Biochemist: The target is a bacterial cupin type-2 domain-containing protein, possibly just one domain of it.

Its sequence is: MSFQTNIIEATKKNKFFRQVLFTGKKSQLVVMSIKKNGEIGEETHDNVEQILFFLRGEGKAILDGVESPITKGDVVIVTPGTKHNFINTGKGALKVYTVYCPPNHIDGRIHKTKKQADKDKEDEEFGHQVQ

The starting minibinder, 93 residues long, is: NDLLIELDREIADLQSQIASVQQELQDAKERNRRSGGGGSDAAREEEEDLEDFIQSLKNELEAVQMERQQARAAAAHGGHHHHHHAAARRQQQ

Predicted complex (target, then binder):
Amino acid sequence: MSFQTNIIEATKKNKFFRQVLFTGKKSQLVVMSIKKNGEIGEETHDNVEQILFFLRGEGKAILDGVESPITKGDVVIVTPGTKHNFINTGKGALKVYTVYCPPNHIDGRIHKTKKQADKDKEDEEFGHQVQ
Amino acid sequence: NDLLIELDREIADLQSQIASVQQELQDAKERNRRSGGGGSDAAREEEEDLEDFIQSLKNELEAVQMERQQARAAAAHGGHHHHHHAAARRQQQ
Repeated sequence: MSFQTNIIEATKKNKFFRQVLFTGKKSQLVVMSIKKNGEIGEETHDNVEQILFFLRGEGKAILDGVESPITKGDVVIVTPGTKHNFINTGKGALKVYTVYCPPNHIDGRIHKTKKQADKDKEDEEFGHQVQ
Repeated sequence: NDLLIELDREIADLQSQIASVQQELQDAKERNRRSGGGGSDAAREEEEDLEDFIQSLKNELEAVQMERQQARAAAAHGGHHHHHHAAARRQQQ
């Protein structure tokens, strides 16, 4: 099934740490909201490429230990094997929409907070099994 | 102006979502009370997760309200508040 949305409005409206919007066969669309003083969390995806679009806020990208500032309009592409994290350094929420290639999260998953995401071992295992 | 309208919409959305999650927390507390005082680790984690989420929404709301106040002040001054940046504006033009 195909999917269409206004991604700017969906990203602005999203208040959850992570919300899977659509899971295709080769890509997955996800929106994220990172609270003040929060972060996405340090990760490495062995077999997944991730494209992040920063819609609003200020942050810092850390890619294999190299830090770069993030601001509205920036795009970051995380290739497989790159250790990465994204930290909210702004005064409000950091609003992001992102595409995983291939899908990295269980279809329809919602994590209200990072703590909830960190405790979701089923979703973590799903991502580890991606080839 | 368009910025103020957008910020007002976002404030209303945040206020509505805070109310919704506060109700969800109250429902969870009621279930836990009925279960003999809410002693399970899962029940406590649910309440803590909802409380944390509410606090993050309140923090976001505060930030948007501050942005709205700044935008309203700028609109009242005609939207061109550059007097202290006159030297800086020659670098930007």

What is the site like?

Structural biologist: It is rich in positive charge. The binder's two helices lie against target loops carrying Lys15, Phe16, Lys35 and Lys112, beside strand residues Arg56 and Lys95 and helical residues Lys12, Lys115 and Lys119. None of these binders has been made or assayed; all structures and binding effects are predictions.

Biochemist: The starting design is our template, the best so far. What does Q92S do, at a helix 2 position with no stable target contact?

Structural biologist: It scores level with the template, which stays. Serine makes no lasting contact either.

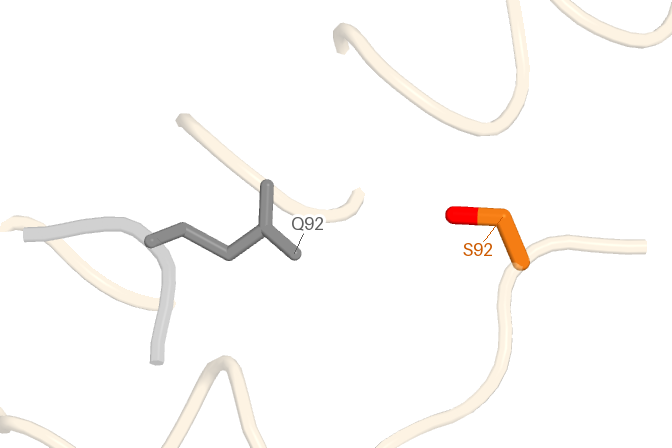
Q92S, with the old binder overlaid on the new pose, the old side chain gray and the new orange; target residues, otherwise blue, are too distant to appear. The close-ups each come from a single predicted structure, whose polar contacts are dashed; only those that persist from model to model count as bonds in the text.

Biochemist: Binder Glu60 lies against target Lys15 and Ala93 and forms salt bridges with Arg56 and Lys95. What about E60Y?

Structural biologist: It is predicted to weaken binding greatly. No reliable pose emerges, but a bulky neutral ring presumably cannot replace those charge pairs.

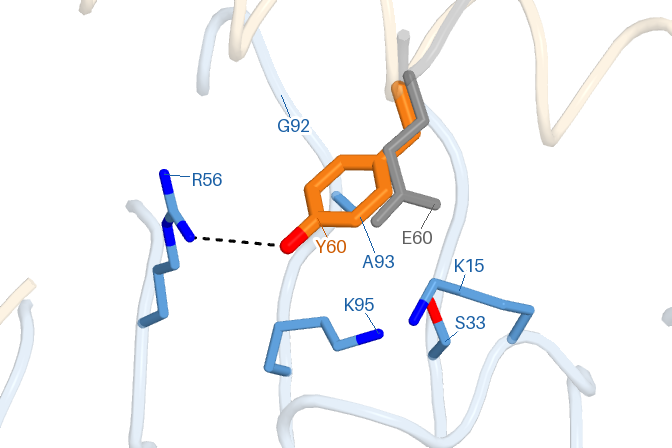
E60Y with target Lys15, Arg56, Ala93 and Lys95.

Biochemist: And L14M, where the helix 1 leucine rests on target Lys15?

Structural biologist: Predicted binding is essentially unchanged, so leucine stays. Methionine keeps that contact, while binder Glu10 gains a bridge to the same lysine and binder Glu60 stops packing against it. Either hydrophobic side chain seems adequate.

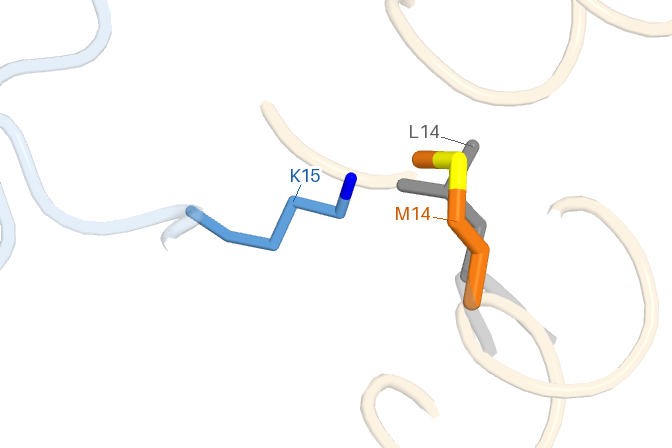
L14M beside target Lys15.

Biochemist: Binder Ala63 only grazes target Lys91 and Gly92. How does A63L fare?

Structural biologist: It scores below the template. Leucine touches those residues just as lightly, and binder Glu60 loses its packing with target Ala93. The added bulk may disturb the neighboring fit.

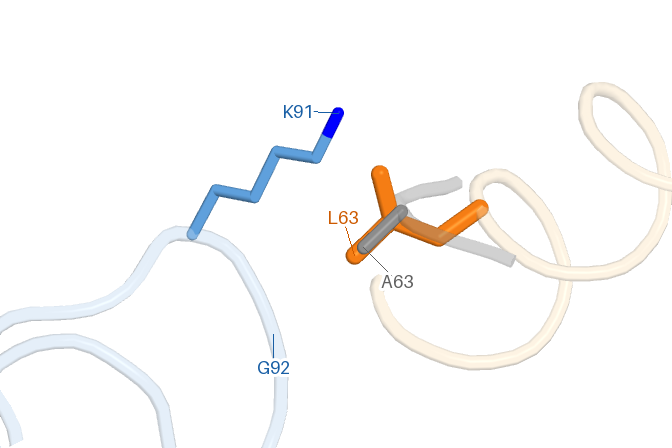
A63L near target Lys91 and Gly92.

Biochemist: Consider E10Q+F53L+L57Q. Binder Glu10 pairs with target Arg56, binder Phe53 contacts target Lys15, Phe16, Lys112 and Thr113, and binder Leu57 meets target Lys15.

Structural biologist: This variant scores far below the template and cannot be placed with confidence. It removes a charge, an aromatic ring and a hydrophobic contact together, so their effects cannot be separated.

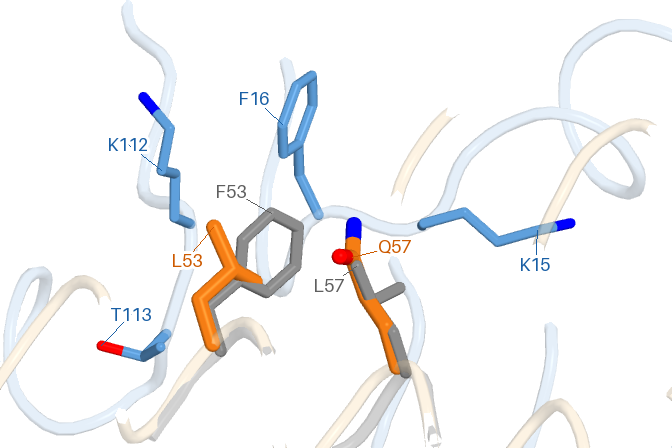
F53L+L57Q, overlaid on the earlier pose, with target Lys15, Phe16, Lys112 and Thr113.

Biochemist: What of E6L+E10N+A63L? The glutamates bridge to target Lys12 and Arg56 respectively, and the alanine skims target Lys91 and Gly92.

Structural biologist: Binding is predicted to weaken sharply, and the pose is uncertain. A63L alone costs less, which suggests that losing one or both acids adds to the damage.

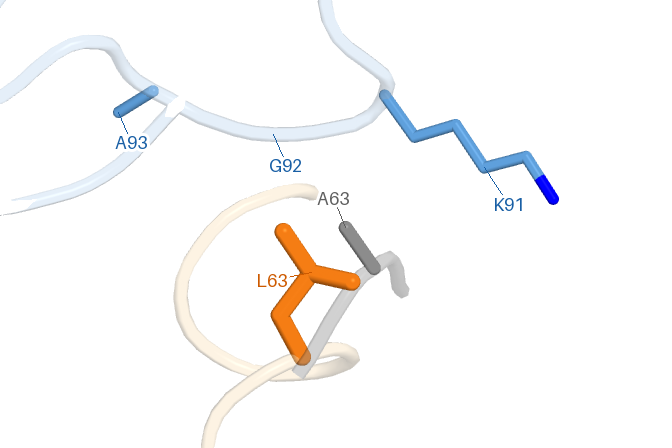
A63L with target Lys91, Gly92 and Ala93.

Biochemist: L50D puts an acid where a helix 2 leucine brushes target Lys112. What happens?

Structural biologist: It scores about the same and is not kept. Binder Asp50 bridges to that lysine, but binder Glu24 lets go of it, so one pair probably just replaces another. A bridge also appears between binder Arg9 and target Glu9.

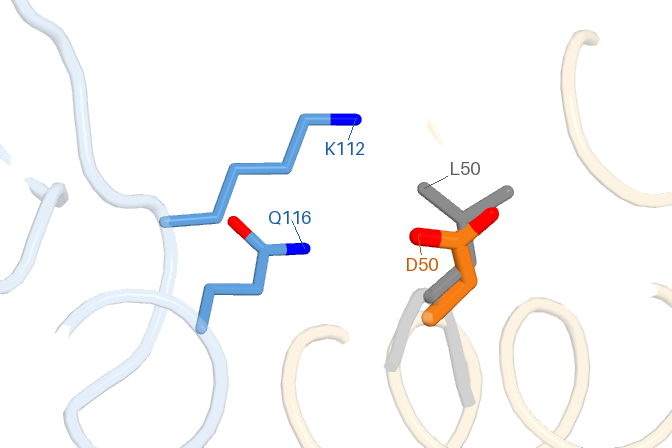
L50D with target Lys112 and Gln116.

Biochemist: In the template, binder Arg9 has no consistent partner. Does R9K matter?

Structural biologist: The prediction hardly moves, and arginine stays. Lysine preserves the charge and likewise finds no regular partner.

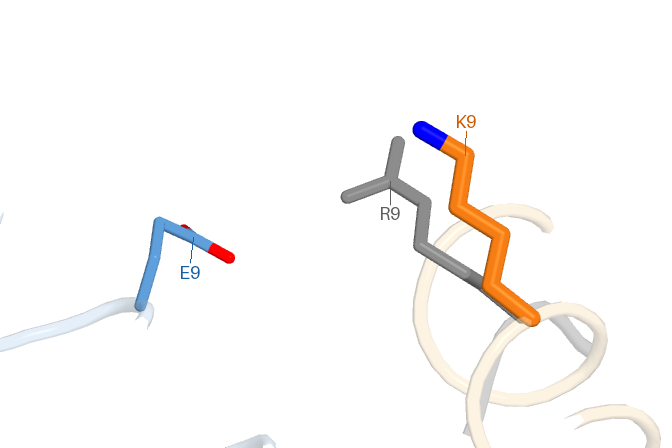
R9K near target Glu9.

Biochemist: How about E60F, replacing the glutamate that touches target Lys15 and Ala93 and pairs with Arg56 and Lys95?

Structural biologist: It scores below the template, though less drastically than tyrosine. The ring lies against target Ser33, Ile34, Lys35 and Ala93, while binder Glu6 loses target Lys12 and binder Ser56 loses target Lys35. New packing apparently cannot repay the lost salt bridges. The contacts do not explain why tyrosine fares worse.

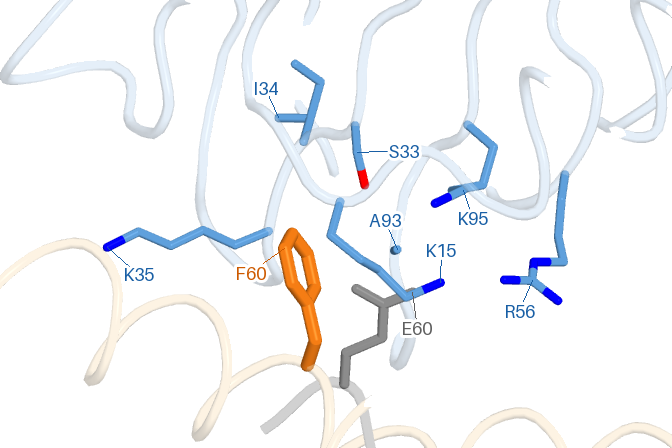
E60F among target Ser33, Ile34, Lys35, Arg56, Ala93 and Lys95.

Biochemist: Binder Leu57 sits against target Lys15. What does L57E do?

Structural biologist: It is predicted to weaken binding severely, leaving no trustworthy pose. Lysine has a hydrocarbon stem beneath its charged tip, and this position probably covers the stem, where burying an acid would be costly.

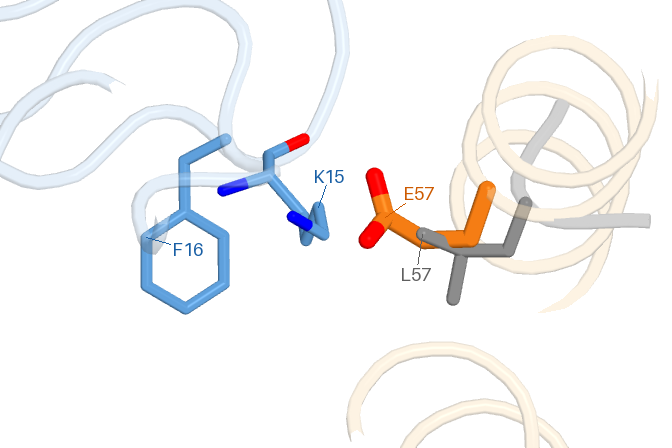
L57E, overlaid on the earlier pose, with target Lys15 and Phe16.

Biochemist: And Q17E? That helix 1 glutamine also leans on target Lys15.

Structural biologist: The variant scores below the template. Glutamate gives up that packing and only grazes target Phe16. With no salt bridge formed, the acid may prefer water.

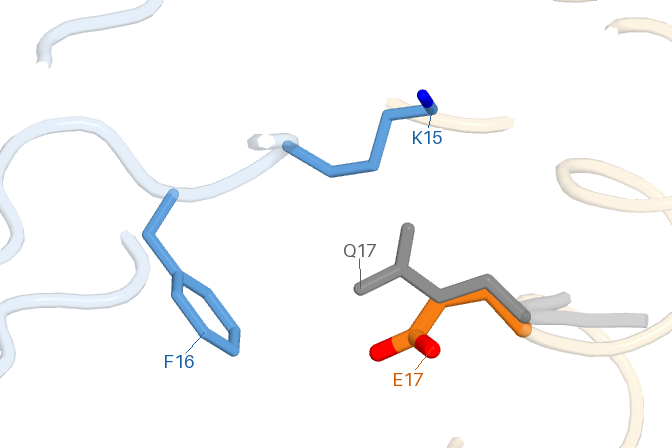
Q17E beside target Lys15 and Phe16.

Biochemist: Q17H+M66E+R89W changes that same neighbor of target Lys15, plus two helix 2 residues without stable target contacts. What is the result?

Structural biologist: It is predicted to strengthen binding and becomes the template. Binder His17 contacts target Lys15 and Phe16, binder Glu66 brushes target Lys91, and binder Trp89 has no steady partner. The histidine ring is a plausible contributor, but no variant isolates it.

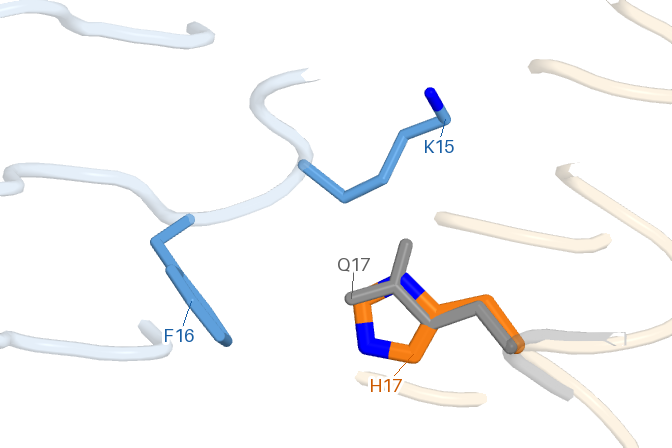
Q17H beside target Lys15 and Phe16.

Biochemist: On this template, binder Leu57 still rests on target Lys15. What about L57M?

Structural biologist: It scores above the template and is carried forward. Methionine keeps the contact, binder Leu50 now packs against target Lys112, and binder Glu67 bridges to target Arg56, although binder His17 loses target Phe16. Unlike glutamate, a flexible nonpolar chain may cover the lysine stem while letting the helix settle.

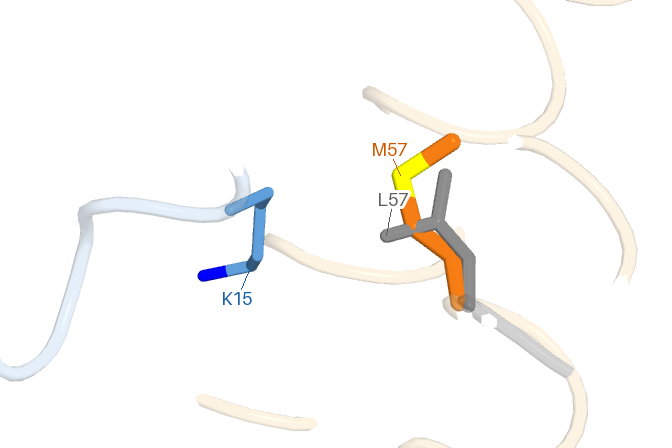
L57M with target Lys15.

Biochemist: Binder Asp13, in helix 1, has a salt bridge to target Lys15 here. How does D13E compare?

Structural biologist: It is predicted to weaken binding. Glutamate loses the bridge and merely skims target Lys13, and binder Glu67 parts from target Arg56. The charge is the same, so the extra methylene probably misplaces it.

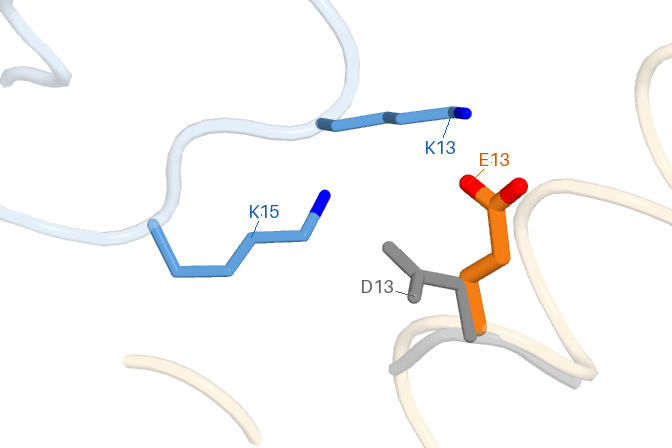
D13E with target Lys13 and Lys15.

Biochemist: What does D49T do, given that the helix 2 aspartate pairs with target Lys115 and Lys119?

Structural biologist: It scores above the template and replaces it. Threonine gives up those bridges and packs against target Lys112 and Gln116, while binder Glu24 loses its bridge to that lysine. Exposed salt bridges often contribute little, and binder Asp52 and Glu45 still pair with target Lys115 and Lys119, so close packing may be worth more here.

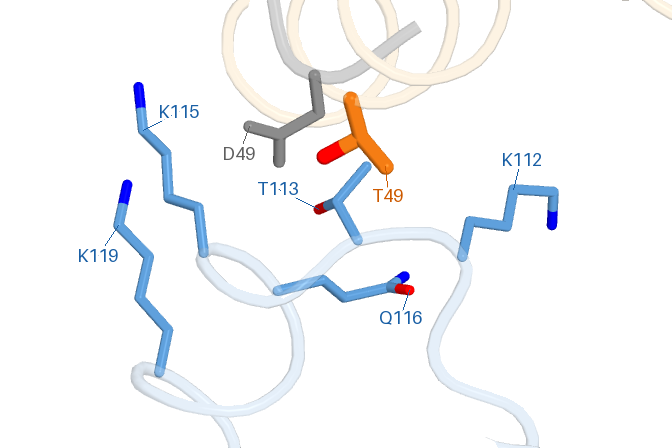
D49T among target Lys112, Lys115, Gln116 and Lys119.

Biochemist: Take L50I+E60D+E67Q. Binder Leu50 contacts target Lys112, binder Glu60 touches target Ala93 and bridges to Lys95, and binder Glu67 pairs with target Arg56.

Structural biologist: That scores far below the template, and the pose changes. Binder Ile50 grazes target Lys15, binder Asp60 packs and pairs with target Arg56, and binder Gln67 has no lasting contact. Shortening one acid and neutralizing another may upset the alignment, but no single substitution can be blamed.

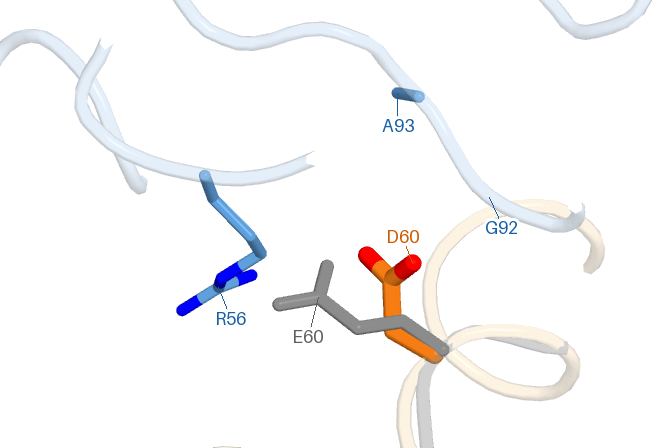
E60D, with the old binder overlaid on the new pose, near target Arg56, Gly92 and Ala93.

Biochemist: And A63E, where alanine lightly touches target Lys91 and Gly92?

Structural biologist: Binding is predicted to weaken. Glutamate makes only glancing contact with target Lys36, Lys91, Gly92 and Ala93, while binder His17 loses target Lys15 and binder Ser56 loses target Lys35. As with leucine, a larger side chain seems to disrupt packing elsewhere.

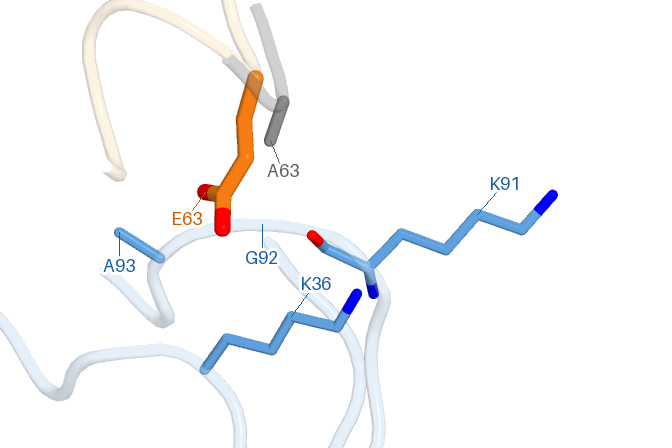
A63E with target Lys36, Lys91, Gly92 and Ala93.

Biochemist: Which design comes out best overall?

Structural biologist: The one carrying Q17H+D49T+L57M+M66E+R89W. It scores far above the start, with a confidently predicted interface.

Its sequence is: NDLLIELDREIADLQSHIASVQQELQDAKERNRRSGGGGSDAAREEEETLEDFIQSMKNELEAVQEERQQARAAAAHGGHHHHHHAAAWRQQQ

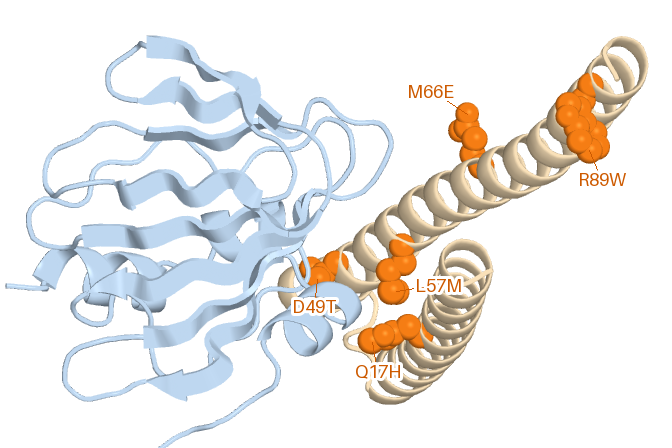
The final complex, with the target pale blue, the binder pale orange and the side chains of Q17H+D49T+L57M+M66E+R89W as orange spheres.

Biochemist: So what does this target want from a binder?

Structural biologist: The predictions favor uncharged packing around target Lys15, surrounded by well-placed acids. The binder supplies that center with leucine or methionine at 14, His17, Phe53 and preferably methionine at 57. Nearby, its Thr49 and Leu50 cover target Lys112, and its Ser56 meets target Lys35.

Binder Glu6, Asp13, Glu45, Asp52 and Glu60 pair with target Lys12, Lys15, Lys119, Lys115 and Lys95 respectively, while binder Glu10 and Glu67 share target Arg56. Among these acids, single substitutions support only aspartate at 13 and glutamate at 60; the rest are inferred from contacts or combined changes.

The predictions favor keeping binder position 63 small, and avoiding aromatic rings at 60, a longer acid at 13, and acids at 17 or 57. Even on this positive surface, an acid is expected to help only where it reaches a partner without displacing useful packing.